# Minibinder design against a Bacillota PTS EIIB type-4 domain-containing protein

Target sequence: MSTKIKLARIDKRLLHATVALNWNQFIDADNVLIVDPDYVNDPFIADVMQLCLPKTMKVKIFSIEQFLEYINEGRNIKAMVIFPNLSVACDAVKAGFRTKEIQMPYPASRMMIKSLSDYFSEEDIEKIRYIQSQGIRMFFQTAPFDNKDYSIFKK

Starting binder: NESEDEEEIEEMKRYIREIRKRIEKYIERSRKNGGSSSKDQEMIEFLRDLLPSLRERFREVMERNQ

This is the structural model for those sequences.
């Protein structure tokens, strides 16, 4: 058995339990895997996140290396994977992370983005293209009932 | 029972203390960096949002013991 990635999301609010709770009603995950090297050395942060979640959802914070080791051990889990930004997500993909797709929310200040450069720096666009080159689709989806919006990432 | 409530109260007090320590840590780190860390600001907000919930749980346990 292996880890089933039910959701892979880039969200700087990765530590906000409301995001995990809102999404889990629709994806049925039993683990929240947070990939954030800045917080991996403080287990208290995971403890407080766990307080905000039902006992049926385990929370763990990883470095990229620890994350890959964890999901590759053949664990029988249903995972919600959260990255804090494109940089960490791209580094995880460079290190061997593979999934069907990675989502992110629309920016709060823009409801309609017509091209990647309307929102992303040139450096971020390079990271998006690298992720796509590994067969991973990218899309916007702010809330679970929203449609998946791939349109901008095809350009 | 009283022993379990005492342990719950002490655990809640510990969490409140540790949350405040992290809020202060990330405020100071943000101040040293010119207030530019968006991720630290999200962490501060998250930790602050936990405090009302923990204080309400604490109040509920205290009322149960009266």
């Amino acid at each position: 058995m292996s880890t089933k990635i039910k959701l892979a999301r880039i969200d700087k609010r990765l530590l906000h339990a409301t995001v995990a709770l809102n999404w889990n009603q629709f994806i049925d995950a039993d683990n929240v895997l947070i990939v954030d090297p800045d917080y991996v050395n403080d287990p208290f942060i995971a403890d407080v996140m766990q307080l905000c979640l039902p006992k049926t959802m385990k929370v763990k914070i990883f470095s990229i290396e620890q994350f890959l080791e964890y999901i590759n051990e053949g664990r029988n889990i249903k995972a919600m994977v959260i990255f804090p930004n494109l940089s960490v997500a791209c580094d995880a993909v460079k290190a061997g992370f593979r999934t069907k797709e990675i989502q992110m929310p629309y920016p709060a200040s823009r409801m309609m983005i017509k091209s990647l450069s309307d929102y992303f720096s040139e450096e971020d666009i390079e990271k998006i293209r690298y992720i796509q080159s590994q067969g991973i689709r990218m899309f916007f989806q702010t809330a679970p009932f929203d449609n998946k919006d791939y349109s901008i990432f095809k350009k | 029972n009283e022993s379990e409530d005492e342990e719950e109260i002490e655990e809640m007090k510990r969490y409140i203390r540790e949350i405040r320590k992290r809020i202060e840590k990330y405020i100071e780190r943000s101040r040293k960096n010119g207030g530019s860390s968006s991720k630290d600001q999200e962490m501060i907000e998250f930790l602050r949002d936990l405090l009302p919930s923990l204080r309400e749980r604490f109040r509920e346990v205290m009322e149960r013991n009266q």

All structures and binding effects described here are predicted by computer, not measured.

## 1. R22N and L47A

The R22N/L47A variant is predicted to bind worse than the starting design. In that parent, R22 on helix 1 forms a salt bridge with target D42 and leans on target F44, while L47 on helix 2 only grazes target V48. Asparagine lacks arginine's charge and reach, which may matter, but the variant has no reliable pose to check.

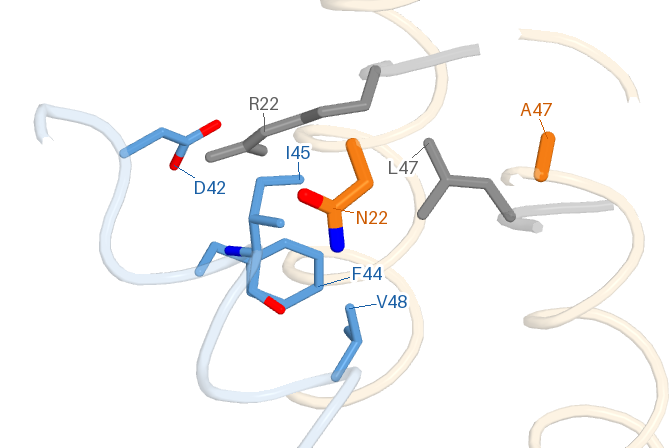
R22N and L47A overlaid on the parent's pose near target D42, F44, I45 and V48, with old side chains gray, new ones orange and target residues blue. These views use one predicted model apiece and draw its polar contacts as dashes; only those that persist from model to model count as bonds in the text.

## 2. M43E and F46H

Variant M43E/F46H is predicted to lower affinity. On the parent's helix 2, M43 rests against target Y39 and I45, and F46 against target H16 and M49. The variant's placement is uncertain, but polar replacements plausibly suit this largely nonpolar patch poorly.

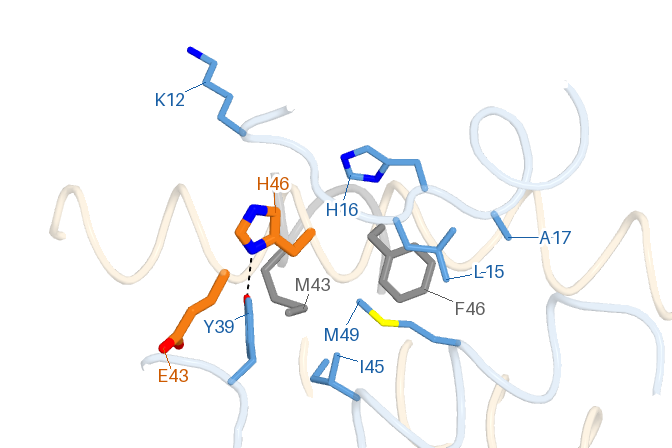
M43E and F46H with target H16, Y39, I45 and M49.

## 3. E18D and R57Q

With E18D and R57Q, the binder is expected to underperform the parent. Binder E18 lies against target F44, and binder R57 brushes target L51. Both swaps shorten a side chain and may give up contact, though no dependable pose emerges to confirm it.

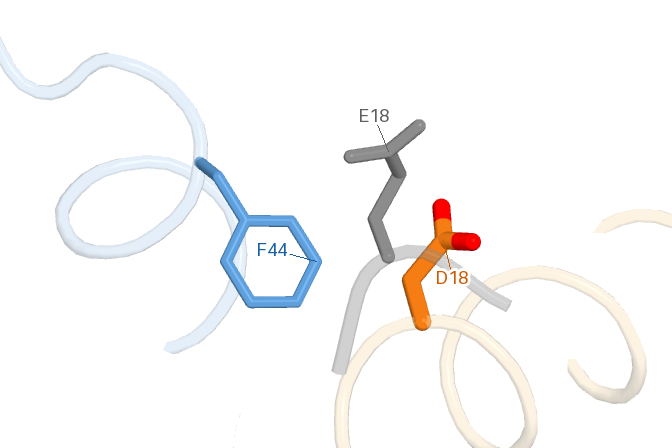
E18D beside target F44.

## 4. P52I

Modeling suggests that P52I gains affinity, and this variant becomes the parent. Neither residue at binder position 52 holds a steady target contact. Proline disrupts helices, so replacing it may regularize helix 2. Binder R57 now reaches target C52, while binder K39 and M43 lose target D38 and I45, respectively.

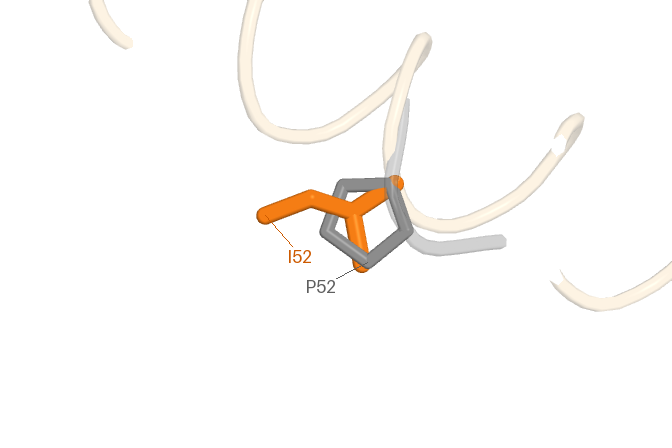
P52I, with the old binder overlaid on the new pose and no target residue close enough to draw.

## 5. R22E and L50A

For R22E/L50A, the predicted interface is worse. Binder E22 still meets target F44, but its negative charge cannot pair with target D42. On helix 2, L50 lies against target V48, whereas A50 only skims V48 and C52. The pose shifts and binder R57 leaves target C52. Either swap could be responsible.

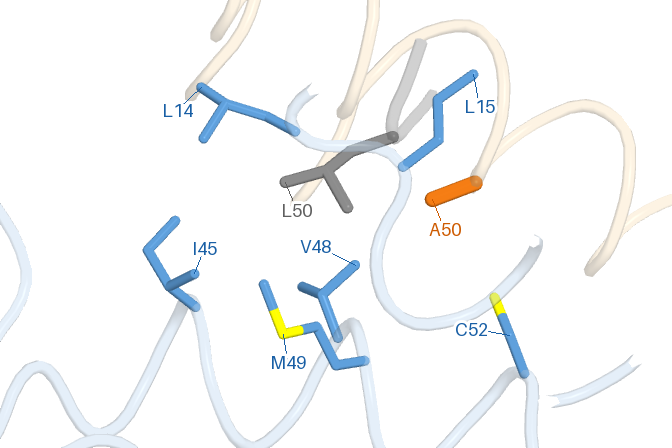
L50A with target I45, V48, M49 and C52.

## 6. Y15W and E18V

Variant Y15W/E18V is predicted to lower affinity sharply. On helix 1, W15 retains the tyrosine's contacts with target F44, D47, V48 and L51, but loses its hydrogen bond to D47. Binder V18 still touches target F44. The missing hydroxyl is a plausible cause, although the swaps are not separated.

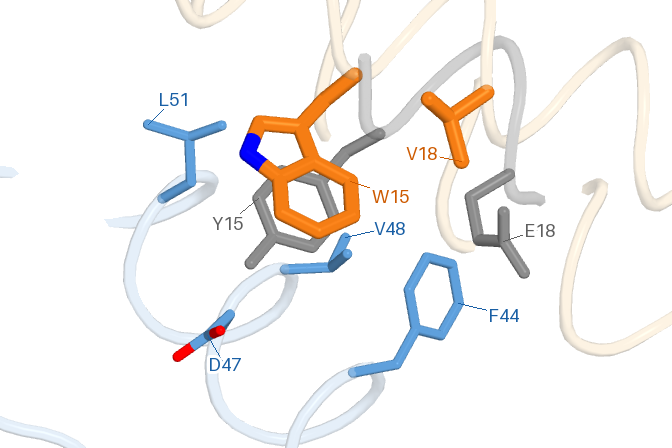
Y15W and E18V with target F44, D47, V48 and L51.

## 7. E42D and L54M

The E42D/L54M binder is expected to trail the parent. Binder position 42 has no steady target contact before or after. On helix 2, M54 keeps the leucine's contacts with target L51 and C52 and adds V48. These contacts do not explain the loss.

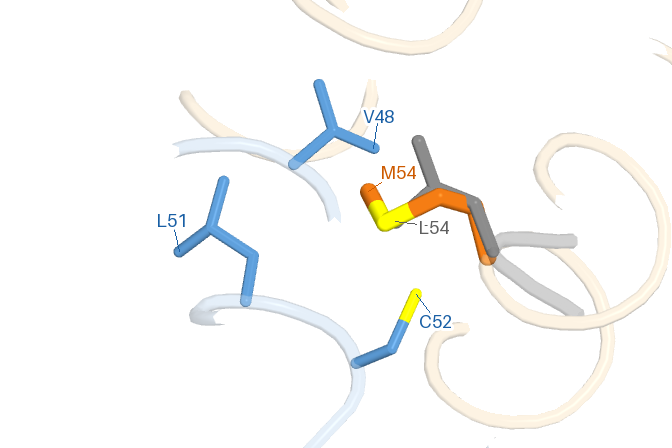
L54M with target V48, L51 and C52.

## 8. I19K and S53W

Modeling suggests a large loss of affinity with I19K and S53W, and yields no trustworthy pose. The parent's I19, on helix 1, nestles against target F44 and V48, an unfavorable setting for a charge. Its small S53, on helix 2, adjoins target C52, where tryptophan may not fit.

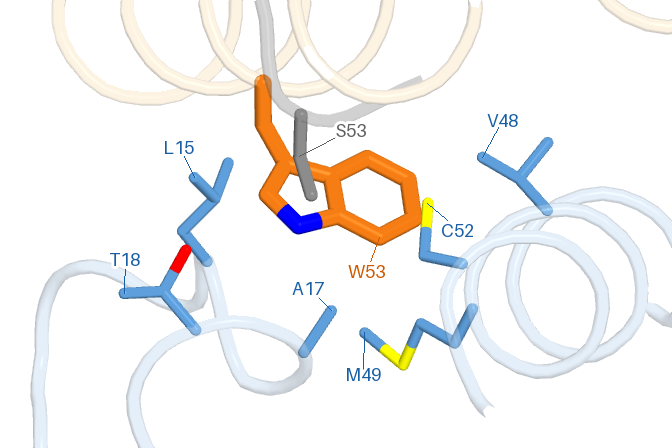
S53W overlaid on the parent's pose near target A17, M49 and C52.

## 9. I19K and E45A

The I19K/E45A variant is predicted to bind far worse, again without a settled pose. Binder E45 only grazes target R13 in the parent. Because both I19K variants drop steeply, the likelier cause is lysine placed against nonpolar target F44 and V48.

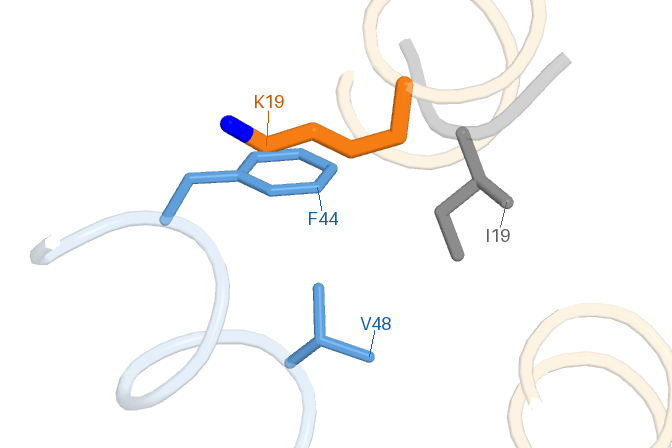
I19K overlaid on the parent's pose beside target F44 and V48.

## 10. E18G, E42M and L54Y

Variant E18G/E42M/L54Y is predicted to be strongly affinity-lowering. Binder G18 nearly loses target F44, and glycine may loosen helix 1. Binder M42 gains target K12 and R13, while Y54 keeps target L51 but leaves C52. The pose shifts, and binder Y15 loses its hydrogen bond to target D47. New contacts evidently do not compensate.

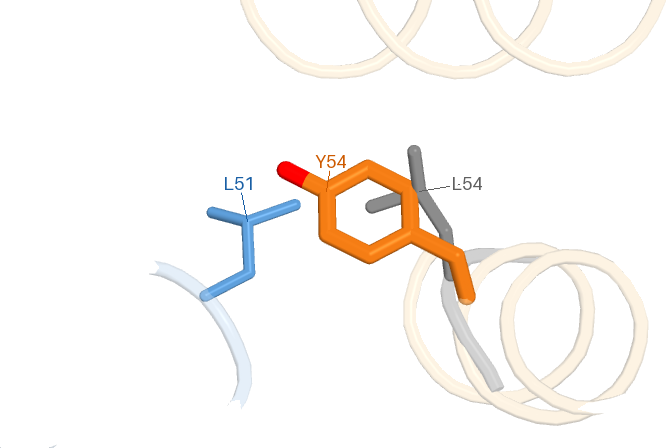
L54Y beside target L51, with the old binder overlaid on the new pose.

## 11. E45Q, F46W and S53T

With E45Q, F46W and S53T, the binder is expected to perform about like the parent, which stays in place. Binder Q45 drops the faint contact with target R13. Binder W46 trades target L14 for R13, keeping Y39, I45 and M49. Binder T53 retains target C52 and adds a hydrogen bond to the target's A17 backbone. Gains and losses may cancel.

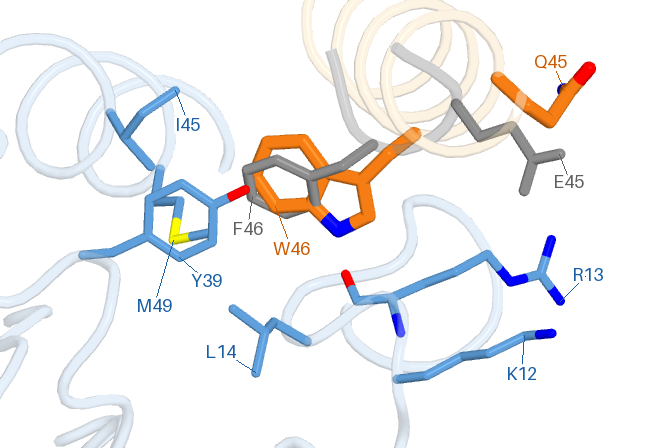
F46W and E45Q with target R13, L14, Y39, I45 and M49.

## 12. E45K and S53T

Modeling suggests that E45K/S53T gains affinity, making it the new parent. Binder K45 has no steady target contact. Binder T53 extends beyond target C52 to H16 and A17, again bonding to the A17 backbone, and binder E56 reaches target L21. Threonine's methyl and hydroxyl seem suited to this partly polar site, though its contribution is not isolated.

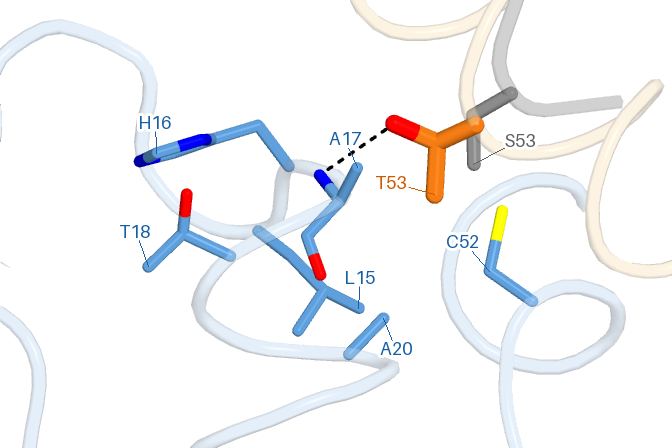
S53T with target H16, A17 and C52.

## 13. R22Y and T53A

For R22Y/T53A, predicted binding is far worse. Tyrosine cannot reproduce binder R22's salt bridge to target D42, and alanine lacks the hydroxyl that binder T53 offers target A17. With the pose unresolved, both explanations remain inferences.

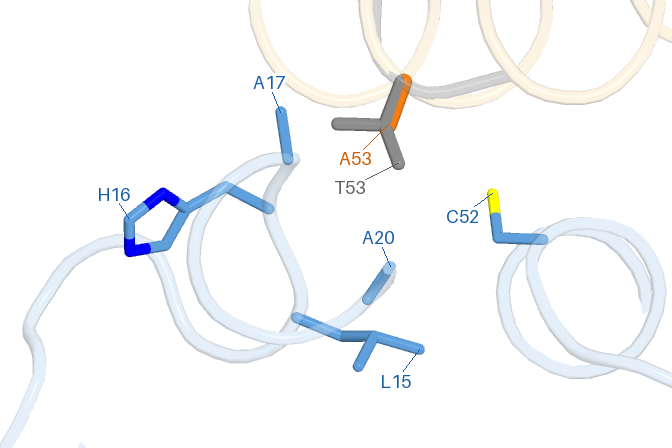
T53A overlaid on the parent's pose near target H16, A17 and C52.

## 14. T53A and E60Q

Variant T53A/E60Q is predicted to lower affinity. Binder A53 loses the bond to target A17 and only brushes target T18, L21 and C52. Binder Q60 gives up a marginal contact with target L21, and binder F46, D49 and E56 also lose contacts. Two unfavorable T53A variants suggest that the threonine matters.

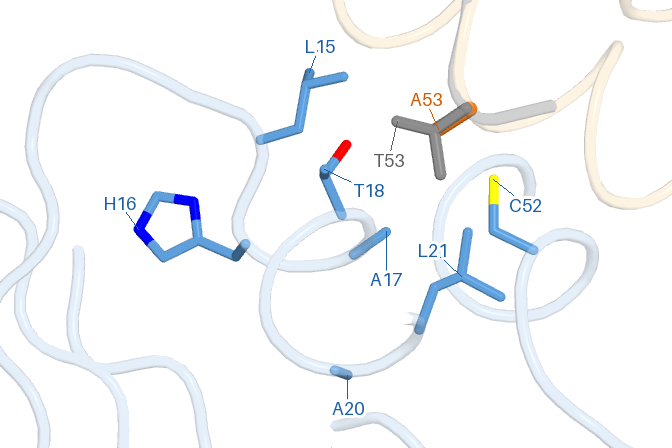
T53A with target A17, T18, L21 and C52.

## 15. I19F

With I19F alone, the binder is expected to fall far below the parent. Binder F19 meets target F44 and V48 just as isoleucine does, so the contacts do not explain the drop. The larger ring may fit awkwardly in this context.

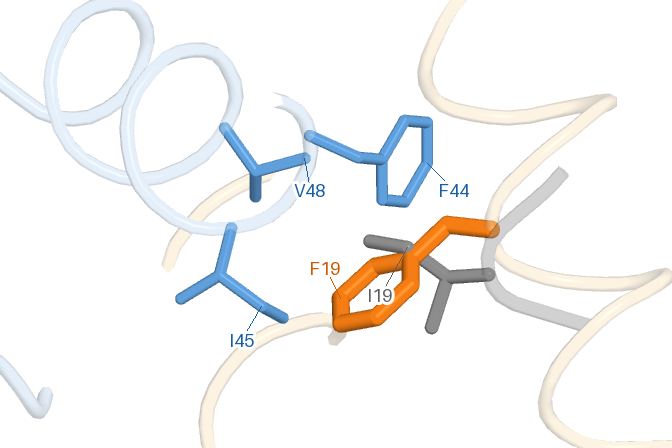
I19F with target F44, I45 and V48.

## 16. I19F, E24R and M43K

Modeling suggests that I19F/E24R/M43K gains affinity, and all three swaps are kept. Binder F19 now reaches target I45 as well as F44 and V48. Position 24 on helix 1 still has no steady target contact, and binder K43 only grazes target Y39, where methionine rests firmly. Binder L54 gains target V48.

The predicted gain comes despite binder R22 losing its salt bridge and binder K45 nearing the like-charged target R13. Since I19F alone is unfavorable, E24R, M43K or both must change the balance, perhaps by letting the ring settle differently.

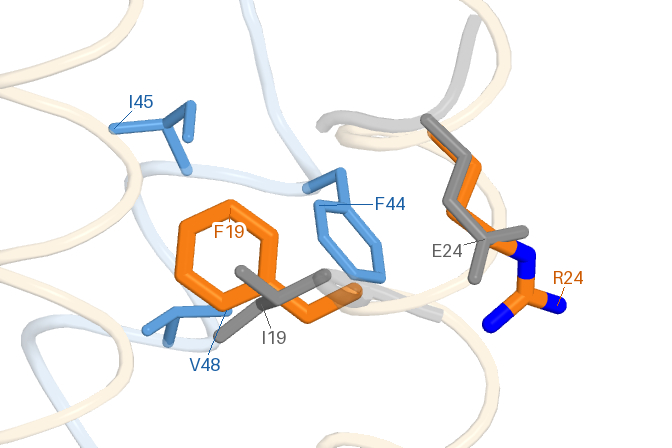
I19F and E24R with target F44, I45 and V48.

## The final design

The best design is variant 16, carrying I19F, E24R, M43K, E45K, P52I and S53T. It has a confidently modeled interface and is predicted to bind far better than the starting design.

Final binder: NESEDEEEIEEMKRYIREFRKRIRKYIERSRKNGGSSSKDQEKIKFLRDLLITLRERFREVMERNQ

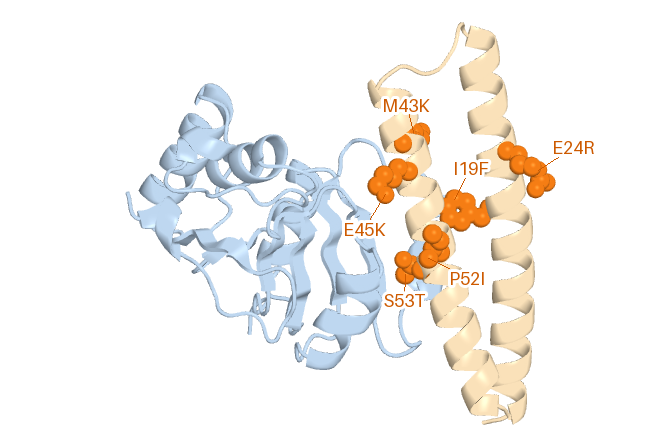
The final complex, with the target pale blue, the binder pale orange and side chains that differ from the start as orange spheres.

## What the target wants

The predictions favor nonpolar coverage of target F44, I45, V48, M49, L51 and C52 by both binder helices. On helix 1, they favor Y15, whose hydroxyl bonds to target D47, and the long side chains of E18 and R22 against target F44. Position 19 calls for a hydrophobe: isoleucine, or phenylalanine when accompanied by R24 and K43. Every variant replacing R22 fares worse, although its salt bridge is dispensable in the final design.

On helix 2, the predictions favor an aromatic residue at 46, leucines at 50 and 54, and threonine at 53 to bond with the target's A17 backbone. Binder D49 pairs with target R13, but is never varied. Isoleucine is preferred to proline at binder position 52, the only gain traced to a single swap.

The predictions argue against lysine at binder position 19, alanine or tryptophan at 53, and shortening 18 or 50. Those warnings come from combined swaps, so they are provisional, and the two outcomes for I19F show how much a residue's value can depend on the rest of the binder.